How a nanobody holds on to a CSD domain-containing protein, one edit at a time

The target here is a CSD domain-containing protein from Micrococcales, possibly one domain of a longer chain, and the binder is a nanobody of 126 residues. Everything below is computed: the structures are models of the two chains together, and the binding outcomes are predictions drawn from them, not measurements.

Target sequence: MSASDKPPAADLATITTWLPEESHGVATTDTDRHEVWIFFPMLRGGLRTDQLYVGKRVHLTYEPTPDQDGYKWIGIEVTPLPR

Starting nanobody: QVQLQESGGGLVQAGGSLRLSCAASERTVSDYPMGWFRQGPGKEREFAAAIFPGLGRTYYADSVKGRFTISRDNDKNTVYLQMNSLKPDDTAVYYCAAIDLSPRSGSATRVSIWYWGQGTQVTVSS

The predicted pose of the binder on its target:
Amino acid sequence: MSASDKPPAADLATITTWLPEESHGVATTDTDRHEVWIFFPMLRGGLRTDQLYVGKRVHLTYEPTPDQDGYKWIGIEVTPLPR
Amino acid sequence: QVQLQESGGGLVQAGGSLRLSCAASERTVSDYPMGWFRQGPGKEREFAAAIFPGLGRTYYADSVKGRFTISRDNDKNTVYLQMNSLKPDDTAVYYCAAIDLSPRSGSATRVSIWYWGQGTQVTVSS
Repeated sequence: MSASDKPPAADLATITTWLPEESHGVATTDTDRHEVWIFFPMLRGGLRTDQLYVGKRVHLTYEPTPDQDGYKWIGIEVTPLPR
Repeated sequence: QVQLQESGGGLVQAGGSLRLSCAASERTVSDYPMGWFRQGPGKEREFAAAIFPGLGRTYYADSVKGRFTISRDNDKNTVYLQMNSLKPDDTAVYYCAAIDLSPRSGSATRVSIWYWGQGTQVTVSS
């Protein structure tokens, strides 16, 4: 079976890598410590690339990439934390 | 060693359509996120569209959403960009790109490797 038949996962996450000039990086999720690849077209809710840095907290939805040696978790939407 | 070659550019009237192709070496299309970037006259290179390996999720810049469609054929190791309802502002050199995400983190160190094609010119006349 596959994660493709399930709703995307959602969690709070911390940016653990961010490459500002390339506007992509990695967020690590709270619940299962998944390392999720993110890049700027995934940013929503007014979140801009210049607001991302290592340590920043975000909310994200994400899904597995089903094979390809391994990887990986890939982002769908990255949003600011709700208040 | 990833090698990318774009084709399909040309001159088209506003409102027209064009389909770009990006032939990639070996397993690139099945293994790497791939996409299209463009650089118009006097502008910086900007993102247009991307497709990810596995499930094939796609992403688009707001400026092209609804008009451009990225797709792939893993067997031919080729990515396509179907461009409809073209406008003069779409005039640009279009570059195919692939990203190797295998590298590990290093906060200030580049952890991914970008591969670029040489570009194909698209000119939209009014």

In the starting model, the nanobody's CDR2 lies over a greasy, aromatic patch of the target built around W37, F39, M42 and I74. Binder residues F47, A50, F52 and Y59 all pack there, and Y59's side chain also hydrogen-bonds to the backbone of the target's G75. Beside them, binder R57 forms a salt bridge with the target's E63. CDR3 adds L101 against W37, while S112 and W114 sit near the target's E22 and H24. Two spots look less comfortable: binder K65 lies near the target's R44, and binder R104 near its K72, positive facing positive.

Step 1 was G54R + R57E + Y59G, all in CDR2. G54 only grazed the target's P66, R57 held E63 and packed on I76, and Y59 covered F39 and M42. Introducing the three edits into the binder was predicted to decrease its affinity for the target, so the starting design remained the running best. The model could not place the new side chains reliably. A likely factor is that E57 would set negative against negative at E63, while G59 has no side chain to cover the patch.

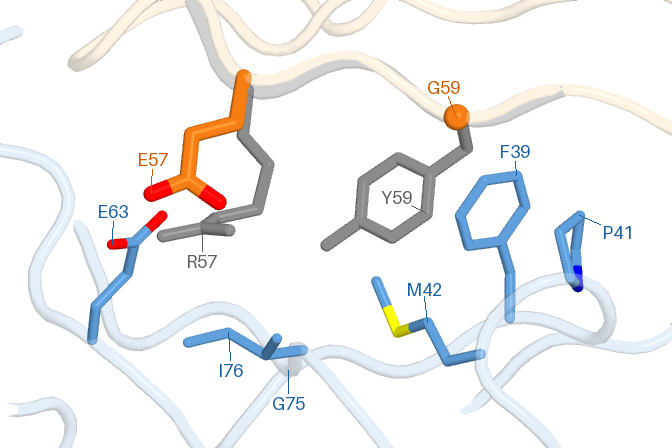
Close-up of Y59G and R57E laid onto the earlier design's pose, with the old side chains gray, the new ones orange and the target's residues, including F39, M42, E63 and I76, blue. Only one of the repeated predictions is pictured each time, with dashes for its possible hydrogen bonds; a bond that most other predictions lack is treated as absent in the text.

Step 2 was L55R + W114F. L55, in CDR2, made slight contact with the target's E63; W114, in CDR3, packed on H24 and hydrogen-bonded to E22. Variant L55R + W114F, scored against the target: a predicted gain in affinity, and both edits were carried forward. R55 now reached the backbone of the target's D5 and K6 with hydrogen bonds, and F114 kept the packing on H24 without the bond to E22. Binder V111 also settled against T17 and V26. The polar reach of arginine may have helped, but the two edits were not separated.

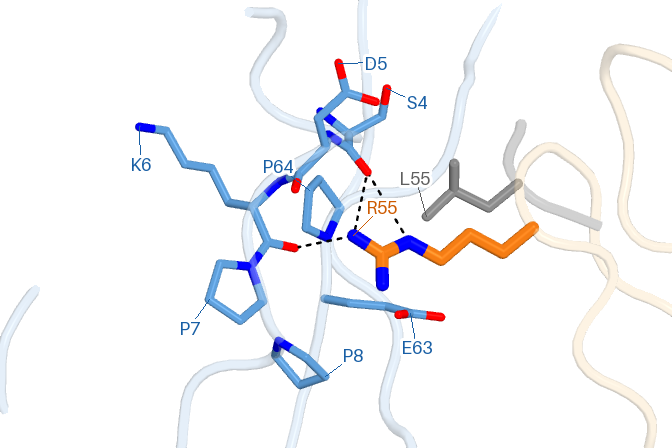
Close-up of L55R, with the target's D5, K6, P8 and E63 among the residues drawn.

Step 3 was R57F + Y59D. R57 still had its salt bridge to the target's E63, and Y59 packed on F39, P41 and M42 while bonding to the backbone of G75 and I76. Re: R57F + Y59D on this binder, the prediction was that it binds the target much more loosely, and the running best stood. Neither new residue could be placed with confidence. Phenylalanine cannot pair with E63, and a charged aspartate is probably a poor match for a greasy patch.

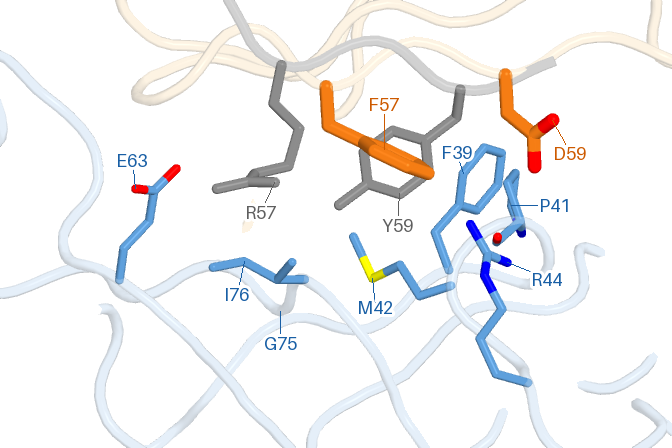
Close-up of Y59D and R57F, with the target's F39, M42, E63 and I76 among the residues drawn.

Step 4 was Y59H + I99V. Y59 had the contacts just described, and I99, in CDR3, packed on the target's W37. The binder with Y59H + I99V was predicted to underperform the running best, which was kept. H59 held on to M42 alone, and V99 made only light contact with W37. Both replacements are smaller than the originals, which probably left the patch less well covered.

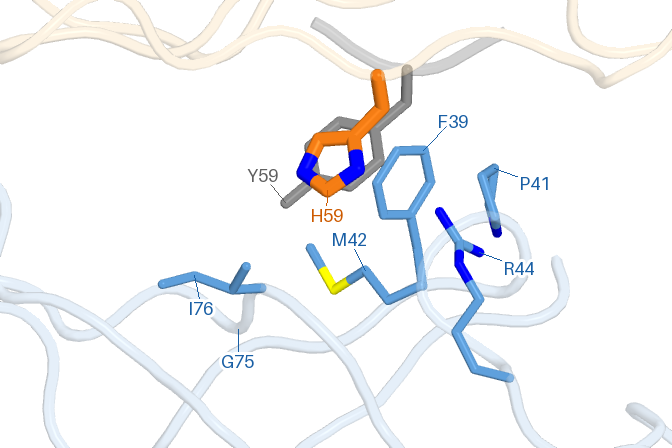
Close-up of Y59H, with the target's F39, P41, M42 and G75 among the residues drawn.

Step 5 was S30R + I99Y + F114N. S30, in CDR1, had no lasting contact with the target; I99 packed on W37 and F114 on H24. It seems, from the predictions, that this trio, when placed in the running best, is unfavorable to binding, so none of it was kept. R30 found no steady partner either, and Y99 still packed on W37. N114 lost its hold on H24, so swapping an aromatic ring for a small polar group is a plausible cause, though not an isolated one.

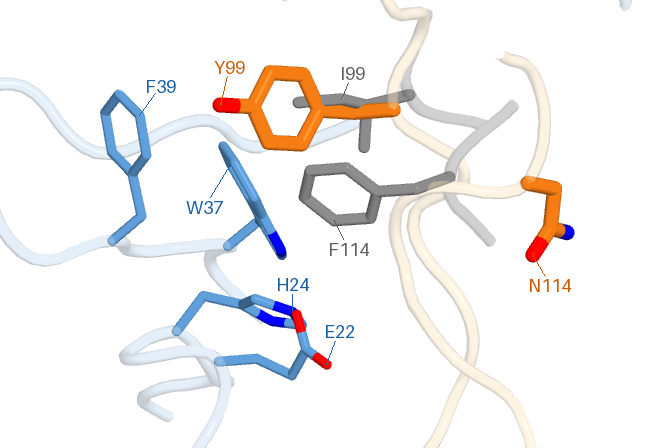
Close-up of I99Y and F114N, with the target's E22, H24, W37 and F39 drawn.

Step 6 was A50R + P53L. Both CDR2 residues made light contact, A50 with the target's F39 and P53 with T65 and P66. Model output for A50R + P53L: severely impaired predicted binding to the target, and the running best was unchanged. Neither new side chain had a dependable position. Putting a long, charged arginine where a small alanine faced F39 is the likelier problem, but P53L was never tested by itself.

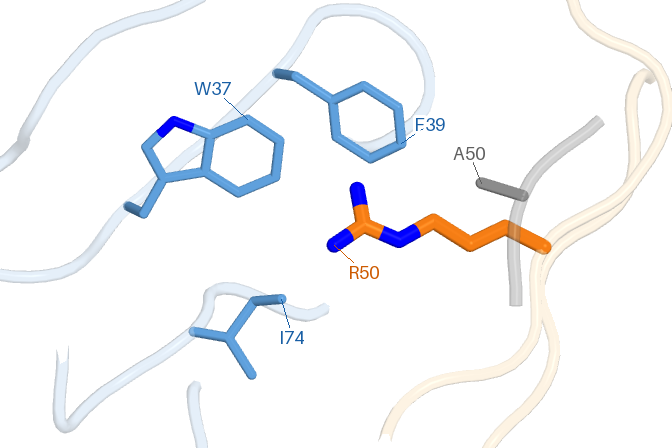
Close-up of A50R, with the target's W37, F39 and I74 drawn.

Step 7 was G54P alone. G54 still did little more than brush the target's P66. Introducing G54P into the binder increased its predicted affinity for the target, and P54 joined the running best. The proline packed on S4 and E63. Elsewhere, binder P33 and L101 came to rest on I74 and S112 on W37, while Y59 gave up its bond to the backbone of G75. Proline offers more surface than glycine, and its stiffness may also suit this loop.

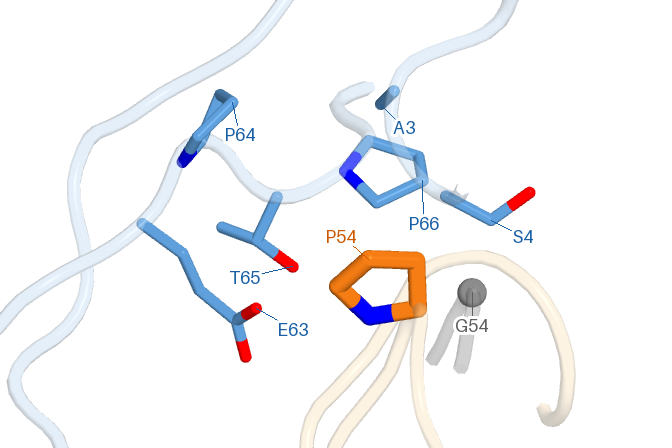
Close-up of G54P, with the target's S4, E63, T65 and P66 among the residues drawn.

Step 8 was L101P + F114H, both in CDR3. L101 packed on the target's W37, K72 and I74, and F114 on H24. Variant L101P + F114H, scored against the target: a predicted loss in affinity, so the running best stayed put. P101 kept only W37, and H114 scarcely met H24. V111 also lost V26, and S112 lost W37. Less greasy surface at both positions may explain it.

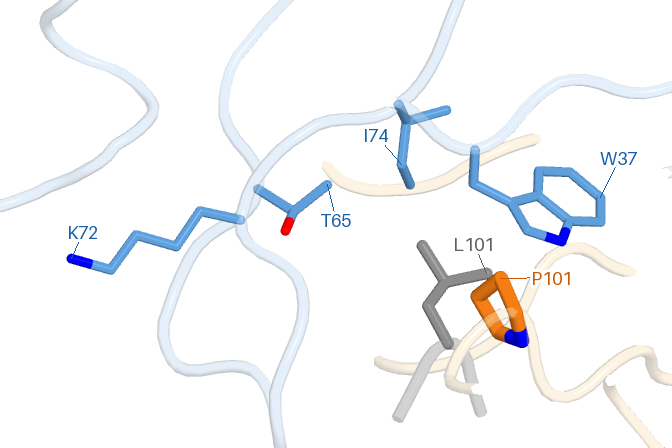
Close-up of L101P, with the target's W37, T65, K72 and I74 drawn.

Step 9 was F52M + S102L + P103G. F52, in CDR2, packed on the target's W37, F39, M42 and I74, whereas S102 and P103, in CDR3, only skimmed K72, with S102 also near D67. Re: F52M + S102L + P103G on this binder, the prediction was that it binds the target more tightly, and all three edits were carried forward. M52 kept W37, F39 and M42 but not I74. Binder A50 now packed on F39 and P33 on W37. Flexible methionine may let its neighbors settle better, but the credit can't be divided among the three.

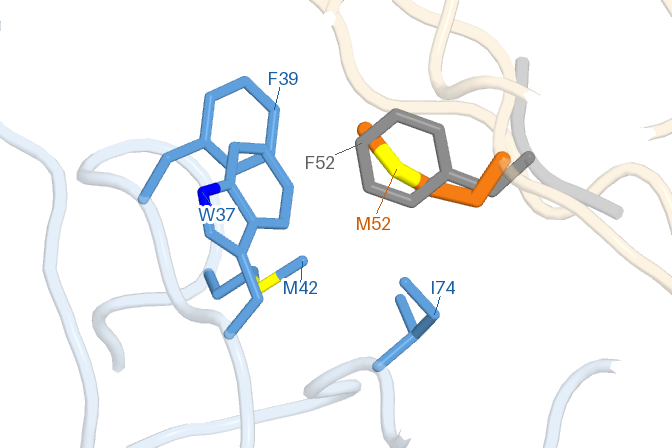
Close-up of F52M, with the target's W37, F39, M42 and I74 drawn.

Step 10 was P53F + R57K. P53 packed on the target's T65, and R57 on E63 and I76, with its salt bridge to E63. The binder with P53F + R57K was predicted to fall far short of the running best, which was retained. F53 still packed on T65, but K57 touched only I76. Contacts from P33, M52 and Y59 to the patch thinned out too. Lysine is also positive, so charge alone does not seem to secure the link to E63.

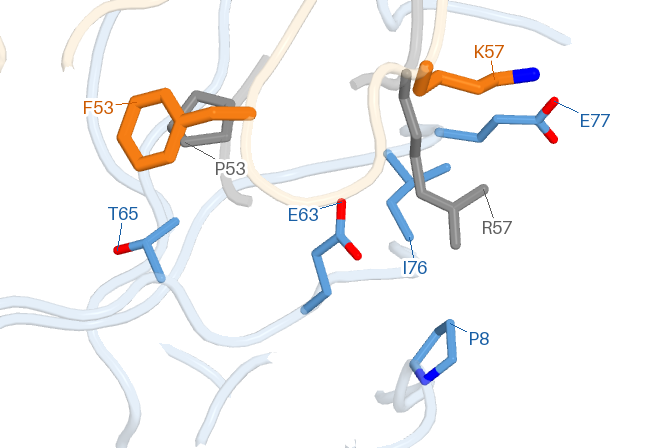
Close-up of R57K and P53F, with the target's E63, T65 and I76 among the residues drawn.

Step 11 was M52F + R57F. M52 packed on the target's W37, F39 and M42, and R57 had its usual grip on E63 and I76. It seems, by prediction, that M52F + R57F, when placed in the running best, is unfavorable to binding, and neither was kept. F52 regained I74, and F57 still packed on E63 and I76 but had no charge to offer E63. A50 and Y59 both came away from F39. The lost salt bridge is a reasonable suspect.

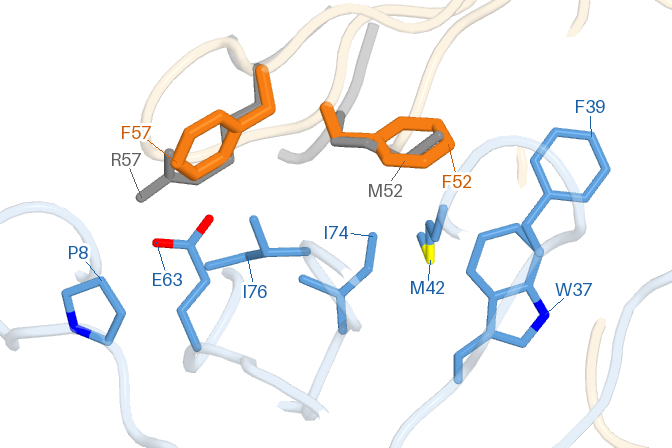
Close-up of M52F and R57F, with the target's W37, F39, E63 and I74 among the residues drawn.

Step 12 was T109S, a small trim in CDR3 where T109 just reached the target's L19. Model output for T109S: essentially unaltered predicted binding to the target, and the running best was left as it was. S109 had no lasting contact, which fits a residue that had contributed little.

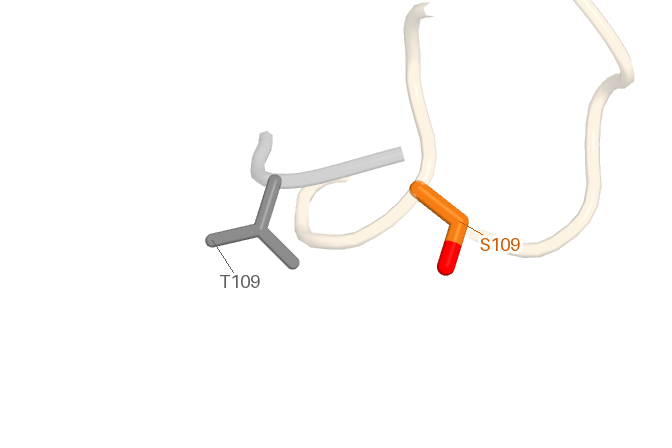
Close-up of T109S, with the old binder laid onto the new pose and no target residue near enough to be drawn.

Step 13 was P33F + P54V. P33, in CDR1, packed on the target's W37, and P54 on A3, E63, T65 and P66. Introducing P33F + P54V into the binder decreased its predicted affinity for the target, so both prolines stayed. F33 gained F39 alongside W37, but V54 kept only T65. M52 lost M42, and V111 lost T17 and V26. The extra ring evidently did not make up for the rest, though the model can't say which edit did more harm.

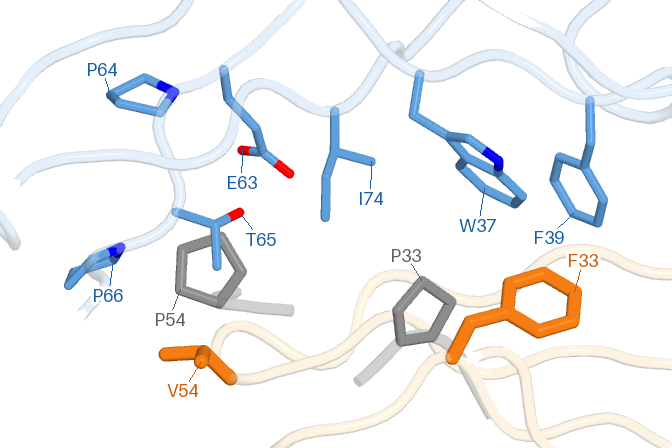
Close-up of P54V and P33F, with the target's W37, F39, E63 and T65 among the residues drawn.

Step 14 was S105R + S112A, both in CDR3. S105 had no steady contact, and S112 hydrogen-bonded to the target's H24. Variant S105R + S112A, scored against the target: a predicted gain in affinity, and both edits entered the running best. The contacts don't really explain this. R105 sits near K72, positive beside positive, and A112 lightly touches H24 and W37 without the old bond. The one visible gain is V111 packing on L19.

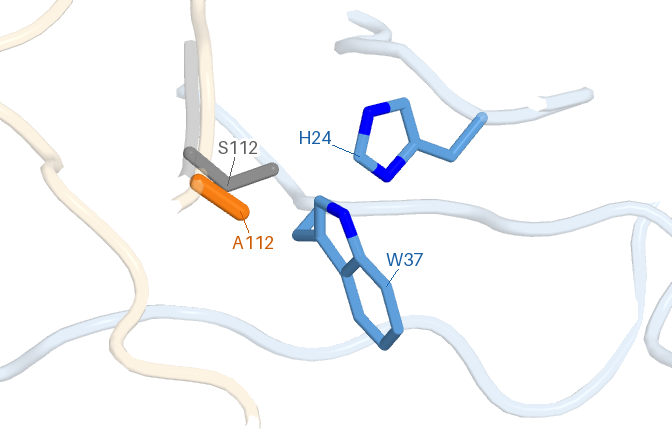
Close-up of S112A, with the target's H24 and W37 drawn.

Step 15 was P54Y + L101M + S107T. P54 packed on the target's E63 and T65; L101 packed on W37 and I74, with a backbone hydrogen bond to K72; S107 barely met T17. Re: P54Y + L101M + S107T on this binder, the prediction was that it binds the target more loosely, and the running best held. Y54 moved to S4 and P66, M101 kept all of leucine's contacts, and T107 only brushed E35. F47 and M52 lost parts of the aromatic patch, perhaps because the bulky tyrosine disturbed CDR2.

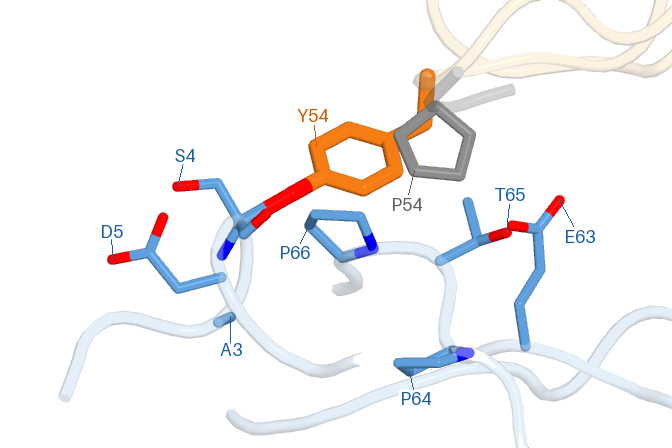
Close-up of P54Y, with the target's S4, E63, T65 and P66 among the residues drawn.

Step 16 was V111A. V111, in CDR3, packed on the target's T17, L19, H24 and V26. The binder with V111A was predicted to roughly match the running best, and V111 was kept. A111 packed only on G25, but the backbone of S107 picked up a hydrogen bond to T17, which may have offset the lost greasy surface.

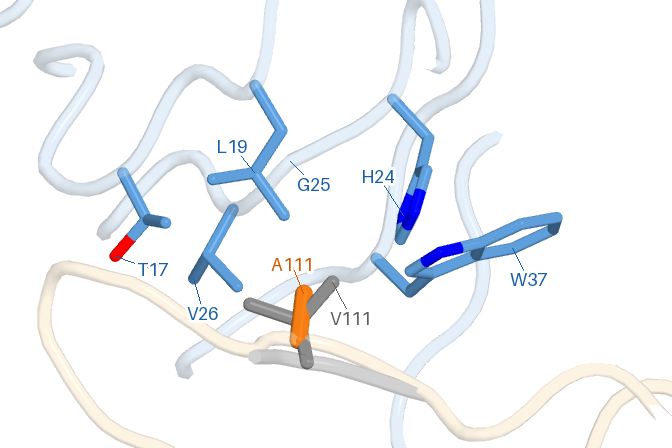
Close-up of V111A, with the target's T17, L19, H24 and V26 among the residues drawn.

Step 17 was Y59A + T109S. Y59 packed on the target's F39, P41 and M42 and bonded to the backbone of I76; T109 merely touched L19. It seems, from the predictions, that Y59A + T109S, when placed in the running best, is unfavorable to binding, and neither was adopted. A59 had only a faint contact with P41. T109S had made almost no difference by itself earlier, so the loss of the tyrosine ring is the likelier cause, despite small gains by R55, V111 and F114.

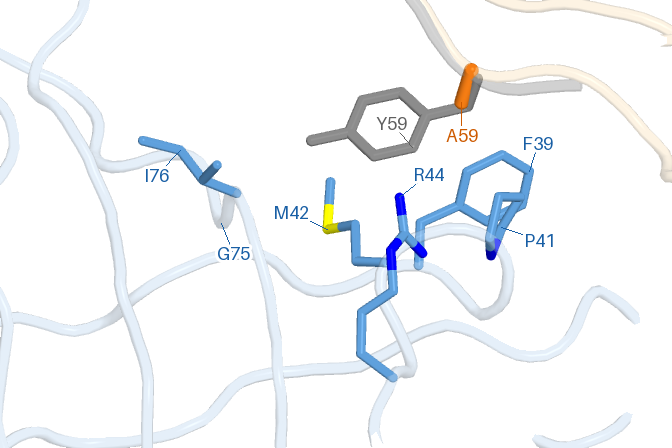
Close-up of Y59A, with the target's F39, P41, M42 and I76 among the residues drawn.

Step 18 was P54S + L101R. P54 packed on the target's E63 and T65, and L101 on W37 and I74, with its backbone bond to K72. Model output for P54S + L101R: badly impaired predicted binding to the target, with no change to the running best. The whole binder shifted. R101 kept W37, added Q68 and hydrogen-bonded to T65, but I74 and K72 were lost, as were several contacts from F47 and M52. A positive side chain near K72 is a likely irritant, with P54S a possible accomplice.

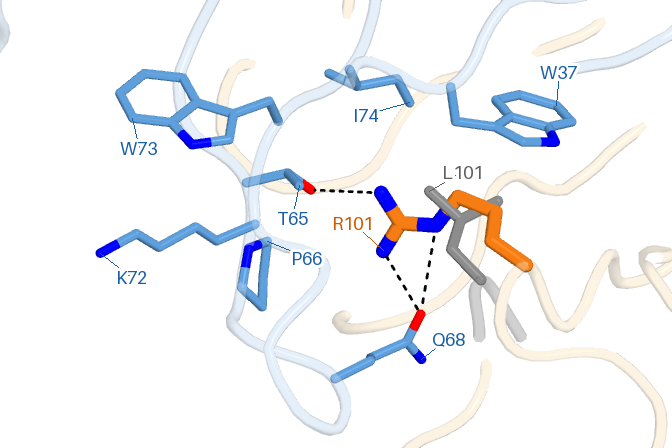
Close-up of L101R, with the target's W37, T65, Q68 and K72 among the residues drawn.

Step 19 was L101W alone, at the same leucine with the same contacts. Introducing L101W into the binder decreased its predicted affinity for the target, so L101 stayed. W101 actually touched more of the target: W37, T65, K72, W73 and I74. However, F47 and A50 lost F39, and M52 lost W37. The larger ring probably crowded out neighbors that were already well placed.

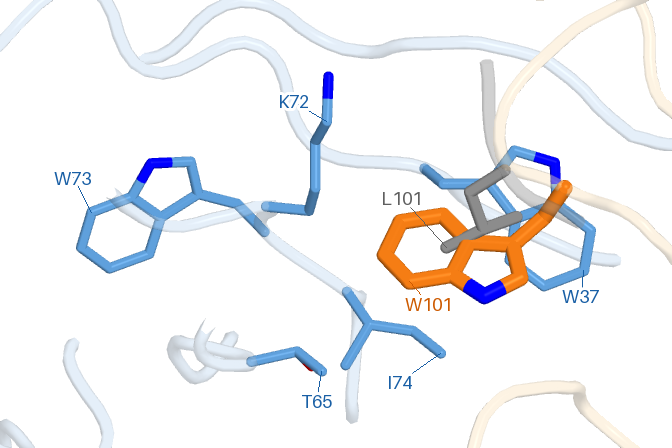
Close-up of L101W, with the target's W37, T65, K72 and I74 among the residues drawn.

That leaves the design from step 14 as the overall best, predicted to bind far better than the start. It carries F52M, G54P, L55R, S102L, P103G, S105R, S112A and W114F.

Final nanobody: QVQLQESGGGLVQAGGSLRLSCAASERTVSDYPMGWFRQGPGKEREFAAAIMPPRGRTYYADSVKGRFTISRDNDKNTVYLQMNSLKPDDTAVYYCAAIDLLGRRGSATRVAIFYWGQGTQVTVSS

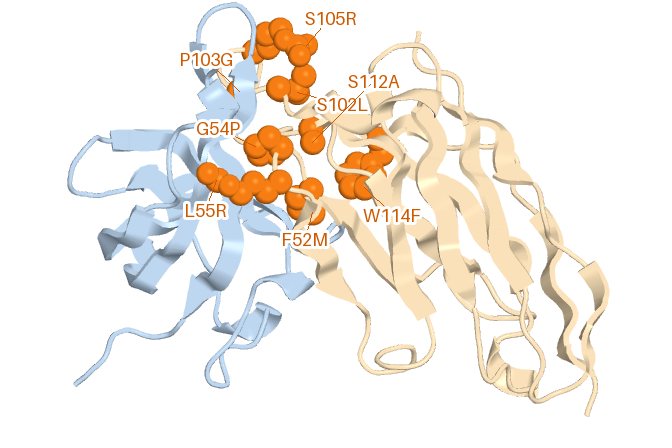
The whole final complex, with the target pale blue, the binder pale orange and the side chains that differ from the start shown as orange spheres.

So what does this target want from a binder? The predictions favor a snug, greasy CDR2 over W37, F39, M42 and I74. Y59 looks central: glycine, aspartate, histidine and alanine all came with losses, so keep a large aromatic that can also hydrogen-bond. Position 50 should probably stay small, and methionine at 52 sits well, though it was only tested in company.

At the edge of the patch, keep arginine at 57 for E63. Glutamate, phenylalanine and lysine all came with losses, always beside other edits. R55 is a promising second arginine, with a salt bridge to E63 and a bond to the backbone of K6 in the final model. Proline at 54 has the cleanest support, since it helped alone, and valine, tyrosine and serine there all came in losing combinations.

In CDR3, leucine at 101 suits the space by W37 and I74. Tryptophan was worse by itself, and proline, methionine and arginine were in losing sets. A greasy residue at 99 for W37 and an aromatic at 114 for H24 look sensible but less certain. Positions 109 and 111 tolerated trimming, so they are freer places to experiment.

Avoid negative charge facing E63, extra positive charge pushed in beside K72 at 101, and bulk that dislodges good neighbors. R105 also lies near K72 in the best design, so that charge warning depends on position. More contacts at one residue are no guarantee of a better fit overall.